Researcher: The target is a DNA (cytosine-5-)-methyltransferase from Acidithiobacillus ferrivorans, possibly just one domain of it. Where does our 71-residue minibinder sit?

Target sequence: MPVPIIDLFAGPGGLGEGFASLKDHKLQPFFEIGLSIEKDAVAHRTLTLRAVFRRLHGTNDVKHYYRYIRGEIDEASFRGVPAVASAFEHATTEARCLELGKSDEASIDREIRAALKGQETWVLIGGPPCQAYSLAGR

Starting binder: QRPVSASEFLLKVIEVLAPLLEQESVDRLYDVADRLERDPGRVSITVESNGLFVEYYSGGRRRSVYVARIN

Predicted complex (target, then binder):
């Protein structure tokens, strides 16, 4: 299973994407973004679109993404494609628009733990000391 | 279904972050990965805006290294 990434101050998703793009020697993802959090709605829209692209990449349906960003189809047409709609459904569970410290902490903690998938190794970006979410902190 | 070793994990993190680090910092992290290959232990990593903090447990001792990011 790929190593989970938790990105607590994700911005538009650039650093998380760097991890998600890395493949192992069998060309399988080494890392997987489990949860990304961003409070700014504009940045969150970009973060979500990155997550959609990641799910479509390597499939024939990625052509719809390219047509959308080129302005050849509108958002409604893009989201209306079944594979794209499914990718958005996944992306909204992965990429969250909320502010840590002002949101339900217990709910976020449960989502973080679920995203870790019981793995003892993960990467925490932008969070408190890794011991709270690392092998040493378990 | 074996978990990723601490050394392999750190090497992959270095691969992602190396473009943001000076070569001296990358070399220090490779030394940690090499140590973890010879003496496996736990590792934890915090990626911050200003740098990377690596803590590891090897040889019965907790050790740490901090490297600054350079854009």
């Amino acid at each position: 299973m790929p190593v989970p990434i938790i990105d607590l101050f994700a911005g538009p998703g650039g650093l998380g994407e760097g991890f998600a793009s890395l493949k192992d020697h069998k060309l399988q993802p080494f890392f997987e973004i489990g949860l990304s959090i961003e409070k700014d709605a504009v940045a969150h829209r970009t973060l979500t679109l990155r997550a959609v692209f990641r799910r479509l990449h390597g499939t024939n349906d990625v052509k719809h993404y390219y047509r959308y960003i080129r302005g050849e189809i509108d958002e409604a047409s893009f989201r209306g494609v079944p594979a794209v709609a499914s990718a958005f459904e996944h992306a909204t569970t992965e990429a969250r628009c909320l502010e840590l410290g002002k949101s339900d902490e217990a709910s976020i903690d449960r989502e973080i733990r679920a995203a870790l998938k019981g793995q003892e190794t993960w990467v925490l970006i932008g969070g408190p000391p890794c011991q709270a979410y690392s092998l040493a902190g378990r | 279904q074996r978990p990723v070793s601490a050394s392999e994990f750190l090497l992959k993190v270095i691969e992602v972050l190396a473009p943001l680090l000076e070569q001296e910092s990358v070399d220090r992290l490779y030394d940690v990965a090499d140590r973890l290959e010879r003496d496996p232990g736990r590792v934890s990593i915090t990626v911050e805006s200003n740098g990377l903090f690596v803590e590891y447990y090897s040889g019965g001792r907790r050790r740490s290294v901090y490297v600054a990011r350079i854009n």

Modeller: Its first helix covers a hydrophobic patch around target Phe19, Leu22, Phe30 and Phe31, and its first strand meets target Ile125 and Gly126. All structures and binding effects here are computed predictions, not laboratory measurements. Each variant is compared with the template, meaning the best design so far.

Researcher: What does Lys12Pro+Leu17Val do in the binder's first helix?

Modeller: Lys12 rests against target Leu22, Phe30 and Phe31, and Leu17 against target Phe19. The variant comes out behind in the prediction and cannot be placed reliably. Proline may disrupt the helix and valine may reach less far, but their effects are not separated here.

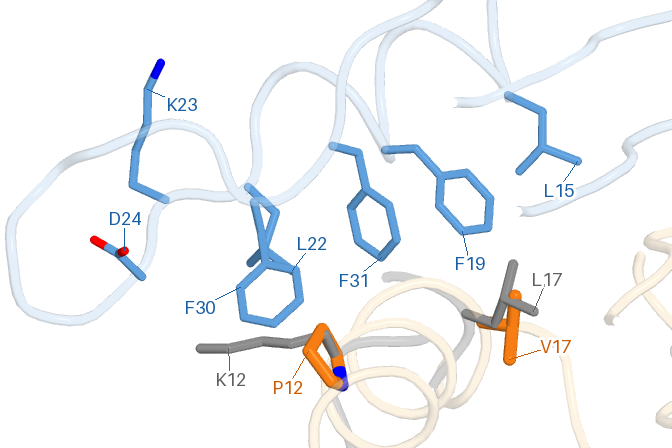
Lys12Pro+Leu17Val, with old side chains in gray, new ones in orange, and target residues including Phe19, Leu22, Phe30 and Phe31 in blue. The close-ups each come from a single predicted structure, whose polar contacts are dashed; only those that persist from model to model count as bonds in the text.

Researcher: And Lys12Ile+Arg42Ile?

Modeller: This replaces the same lysine and a loop arginine that grazes target Leu135 and Ala136. The predicted effect is negative, and the binder's position becomes uncertain. Hydrophobic character alone may not substitute for lysine, though the loop replacement could also contribute.

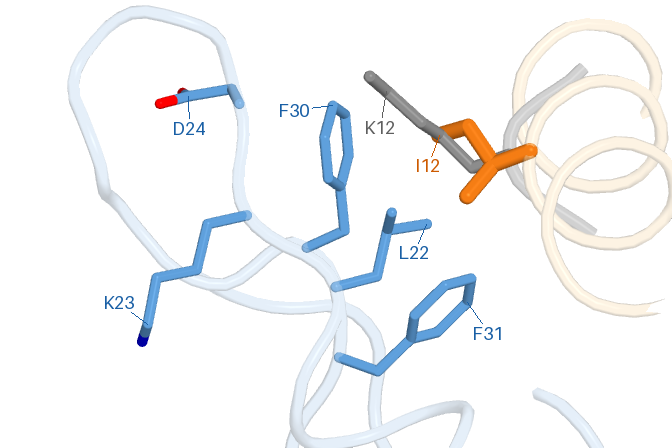
Lys12Ile beside target Leu22, Phe30 and Phe31.

Researcher: What about reversing the charge with Lys12Glu?

Modeller: Replacing the lysine over target Leu22, Phe30 and Phe31 this way is predicted to impair binding. No dependable arrangement emerges. Glutamate generally suits helices, so the likelier causes are its shorter hydrocarbon stretch or its negative charge.

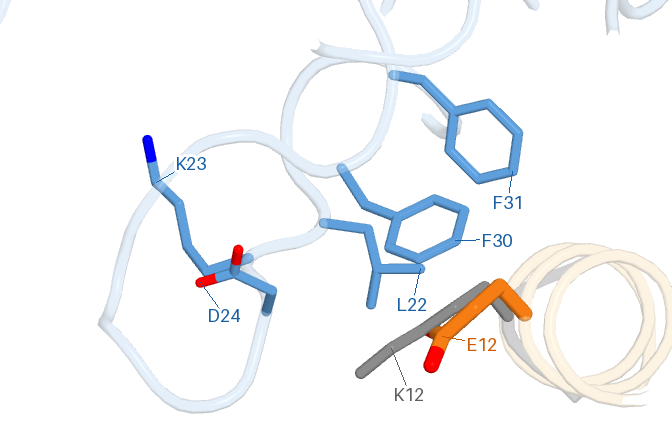
Lys12Glu with target Leu22, Lys23, Asp24, Phe30 and Phe31.

Researcher: How does Lys12Pro fare alone?

Modeller: With only that lysine on the hydrophobic patch changed, there is a predicted loss, again without a clear placement. Proline is therefore unfavorable even with binder Leu17 intact, plausibly because it lacks both lysine's reach and the backbone NH that a helix uses for hydrogen bonding.

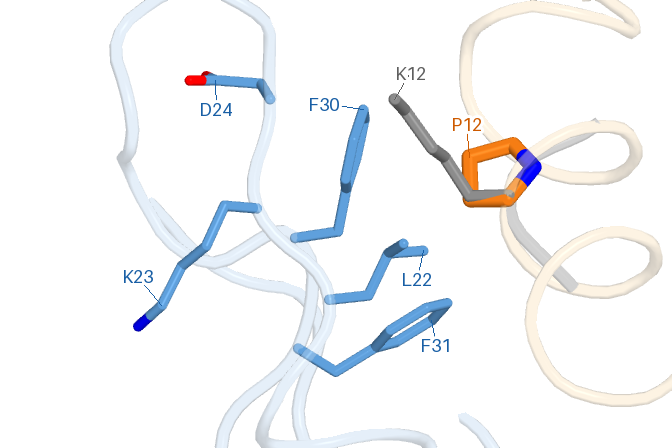
Lys12Pro near target Leu22, Phe30 and Phe31.

Researcher: What happens with Glu15Asp+Arg42Trp?

Modeller: Glu15, in the first helix, touches target Leu22, while Arg42 skims target Leu135 and Ala136. The pair comes out behind in the prediction, with a geometry too uncertain to read. Aspartate is shorter and less suited to helices, and tryptophan is bulky, so either could be responsible.

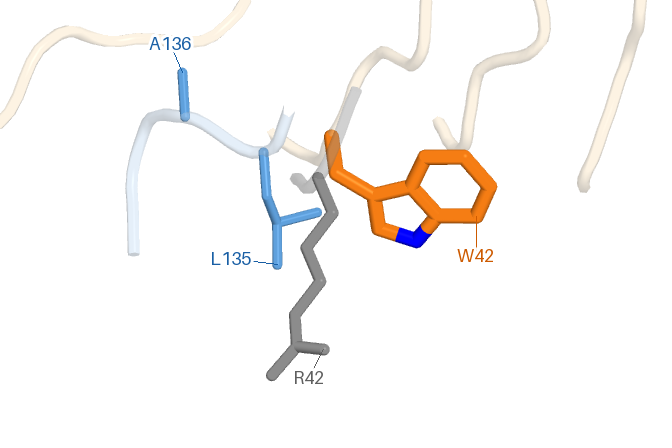
Arg42Trp beside target Leu135 and Ala136.

Researcher: And Thr46Ile+Val47Ile, in the binder's first strand?

Modeller: Thr46 touches target Cys130. Val47 lies against target Ile125 and shares a backbone hydrogen bond with Gly126. The pair is predicted to improve binding and becomes the template.

The binder shifts. Ile46 now meets target Trp122 and Leu124, while Ile47 reaches target Leu15, Phe19 and Ile125 and pairs its backbone with Leu124 and Gly126. Binder Arg42 gains contact with target Glu120, and binder Ser44 hydrogen-bonds to the target backbone at Glu120 and Trp122, although binder Val13 leaves target Phe19. Larger, strand-favoring hydrophobic residues probably help the strands pair, but neither replacement can be credited alone.

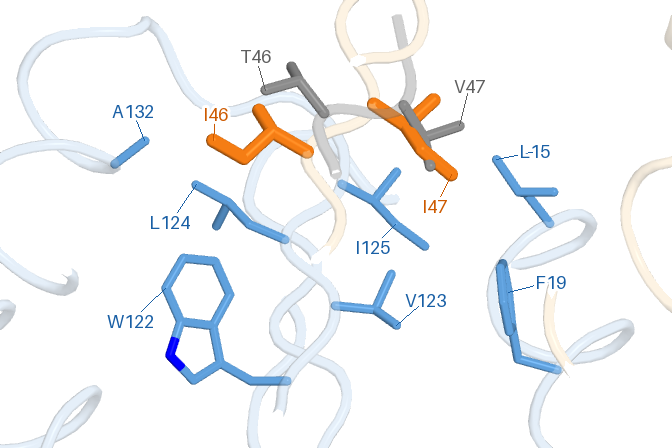
Thr46Ile+Val47Ile among target Leu15, Phe19, Trp122, Leu124 and Ile125.

Researcher: What does Arg62Leu do?

Modeller: Arg62, in the third strand, leans on target Ala136. The predicted loss is large, and the binder has no well-defined position. This edge of the site may prefer a long polar side chain, though that modest contact hardly explains the size of the effect.

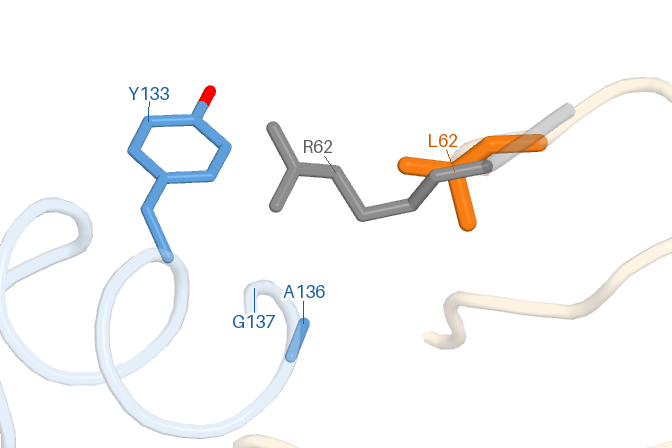
Arg62Leu, overlaid on the earlier design's pose, near target Tyr133, Ala136 and Gly137.

Researcher: How about Glu48Ile?

Modeller: Glu48, in the first strand, contacts target Pro129. The variant comes out ahead in the prediction and is carried forward. Ile48 only brushes target Gly126 and Gly127, so new packing explains little. Isoleucine's preference for strands may steady this segment.

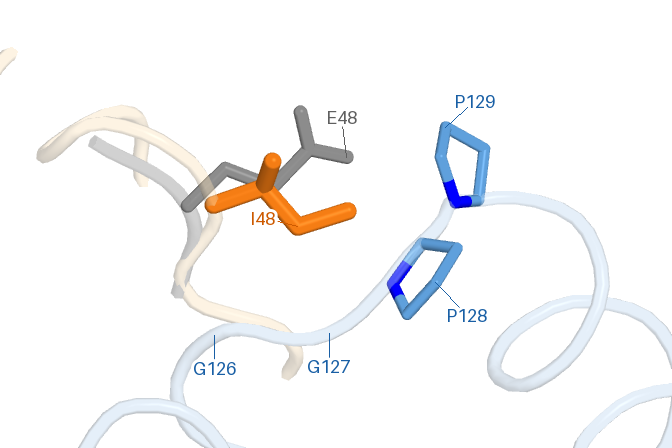
Glu48Ile alongside target Gly126, Gly127, Pro128 and Pro129.

Researcher: What comes of Glu15Lys+Leu17Phe?

Modeller: These helix positions touch target Leu22 and Phe19, respectively. The predicted effect is strongly negative. Both contacts persist, Phe17 also reaches target Leu15, and gains elsewhere include a salt bridge from binder Arg42 to target Glu120. However, binder Ser44 loses its hydrogen bonding to target Trp122, and binder Ile46 loses target Leu124. Added bulk or reversed charge on the helix may disturb the strand's fit.

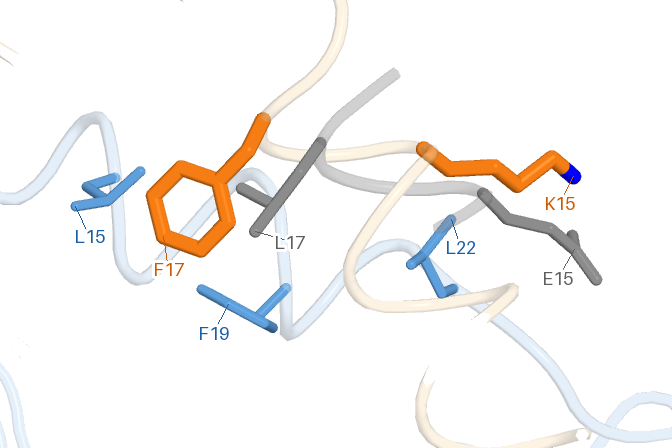
Glu15Lys+Leu17Phe with target Leu15, Phe19 and Leu22.

Researcher: And Arg35Glu?

Modeller: Arg35 sits in the second helix, without lasting contact with the target. The result is a predicted gain, so Glu35 joins the template. It makes no persistent contact either, leaving the gain unexplained by the interface. A change in the binder's charge balance is one possibility.

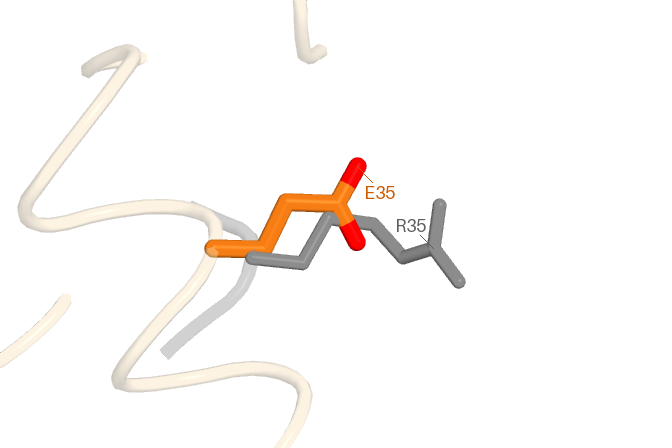
Arg35Glu, with no target residue near enough to draw.

Researcher: What about Glu8Ala?

Modeller: Glu8, in the first helix, lies against target Phe30. The replacement is predicted to impair binding. Alanine scarcely reaches the ring, suggesting that glutamate's methylene groups supply useful packing despite its charged tip.

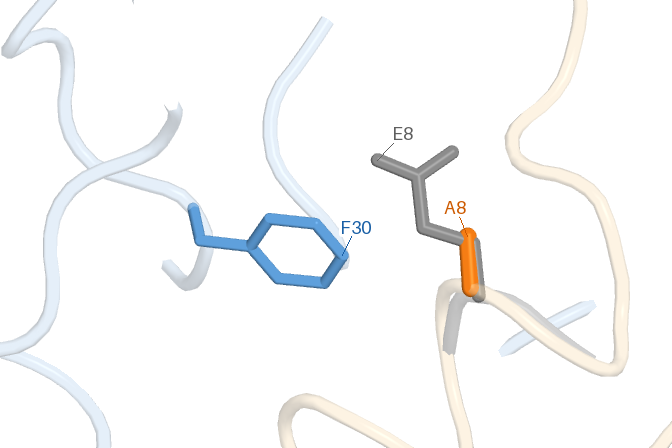
Glu8Ala next to target Phe30.

Researcher: How does Asp39Glu fare?

Modeller: Asp39 is a loop residue that does not consistently meet the target. The variant comes out about level in the prediction, and the template keeps aspartate. Glu39 also stays out of the interface, where a slightly longer side chain of the same charge probably matters little.

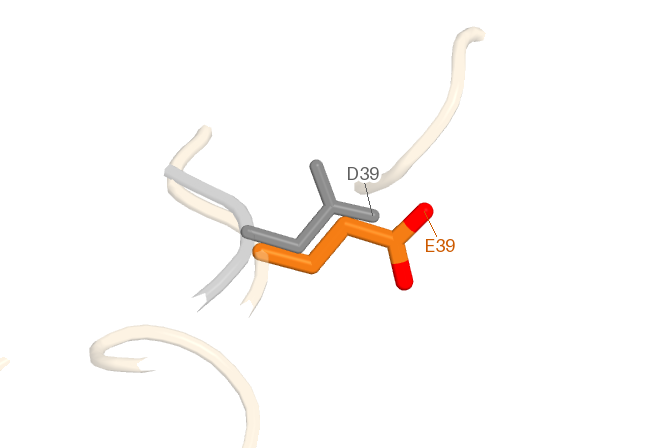
Asp39Glu, with no target residue within drawing distance.

Researcher: What happens with Phe9His+Leu17Ile?

Modeller: In the first helix, Phe9 nestles among target Val3, Phe31, Thr121 and Val123, and Leu17 meets target Phe19. The variant falls far behind in the prediction and cannot be positioned with confidence. Polar histidine probably suits that largely hydrophobic pocket poorly, but isoleucine's different branching may share the blame.

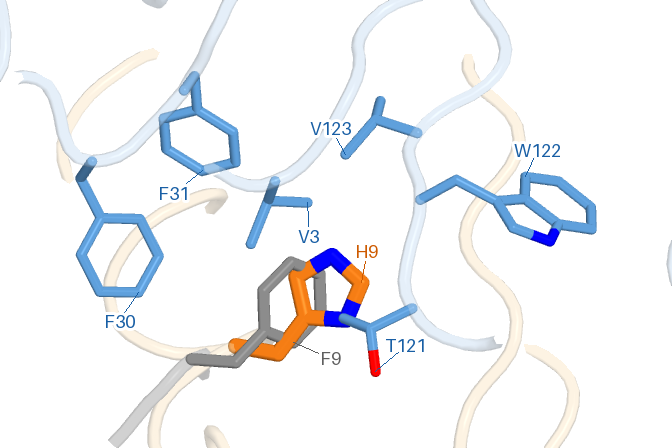
Phe9His among target Val3, Phe31, Thr121 and Val123.

Researcher: And Lys12Val?

Modeller: Lys12 still spans target Leu22, Phe30 and Phe31. Valine brings a large predicted loss, with no trustworthy contacts to inspect. Together with proline, glutamate and isoleucine, it suggests that this position needs lysine's long, flexible, helix-compatible chain, and perhaps its positive charge.

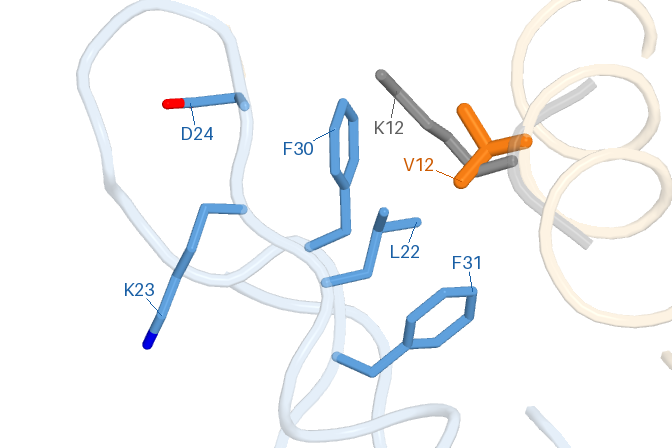
Lys12Val beside target Leu22, Phe30 and Phe31.

Researcher: What does Arg38Asp+Glu55Arg do?

Modeller: Arg38, in a loop, has no stable target partner, while Glu55, in the second strand, touches target Ala136. The predicted effect is positive, and both enter the template. Asp38 remains outside the interface. Arg55 lies against target Trp122 and Ala136 and hydrogen-bonds to the backbone of Ala136 and Arg138, while binder Ser44 gives up its bond to the side chain of target Trp122. Arginine's reach and hydrogen-bond donors offer a plausible explanation, though Asp38 may contribute too.

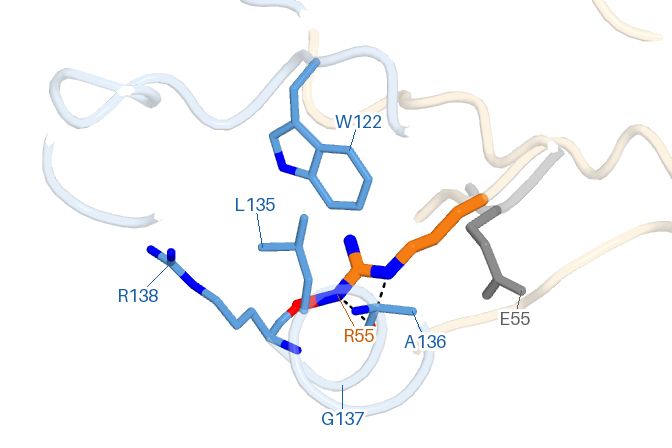
Glu55Arg with target Trp122, Ala136 and Arg138.

Researcher: How about Arg42Asn+Ile45Ser?

Modeller: Arg42 contacts target Glu120. Ile45, in the first strand, presses against target Phe19 and Val123 and pairs its backbone with Trp122 and Leu124. The variant is predicted to impair binding severely, and its placement is unresolved. Small, polar serine would plausibly remove packing that supports the strand pairing, but its effect is not isolated from that of Asn42.

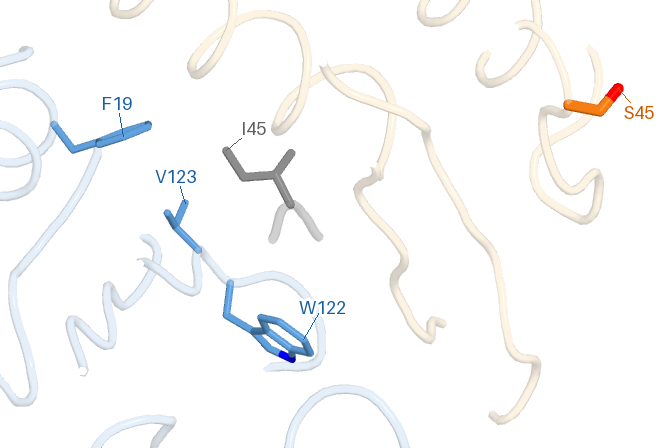
Ile45Ser, overlaid on the earlier design's pose, with target Phe19, Trp122 and Val123.

Researcher: Which design is best overall?

Modeller: The one carrying Arg35Glu+Arg38Asp+Thr46Ile+Val47Ile+Glu48Ile+Glu55Arg. It comes out far ahead of the start in the prediction, with a confidently modelled interface.

Final binder: QRPVSASEFLLKVIEVLAPLLEQESVDRLYDVADELEDDPGRVSIIIISNGLFVRYYSGGRRRSVYVARIN

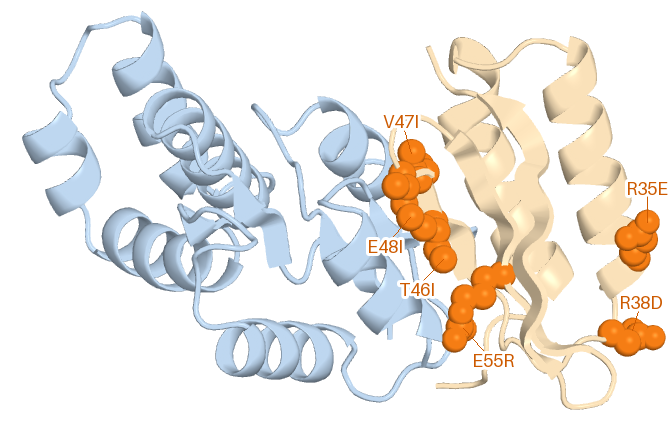
The whole final complex, with the target in pale blue, the binder in pale orange and side chains that differ from the start as orange spheres.

Researcher: So what does this target want from a binder?

Modeller: The predictions favor a hydrophobic strand paired with the target backbone from Trp122 to Gly126. Binder Ile45 and Ile47 face target Phe19, Ile46 covers target Trp122 and Leu124, and Ile48 ends up against target Ala132. Binder Ser44 adds hydrogen bonds, as do the long arginines at binder positions 55 and 62, which reach the target backbone from Ala136 to Arg138.

On the binder's helix, they favor aromatic Phe9 in the pocket by target Phe31, aliphatic Val16 and Leu17 against target Phe19, and side chains long enough to cover target Phe30 and Leu22, as Glu8, Lys12 and Glu15 do. Away from the interface, they prefer glutamate to arginine at binder position 35.

They argue against replacing binder Lys12, trimming Glu8 or putting leucine at 62. Less certainly, because those replacements come in pairs, they also disfavor polar residues at binder positions 9 and 45 and changes at 15 and 17.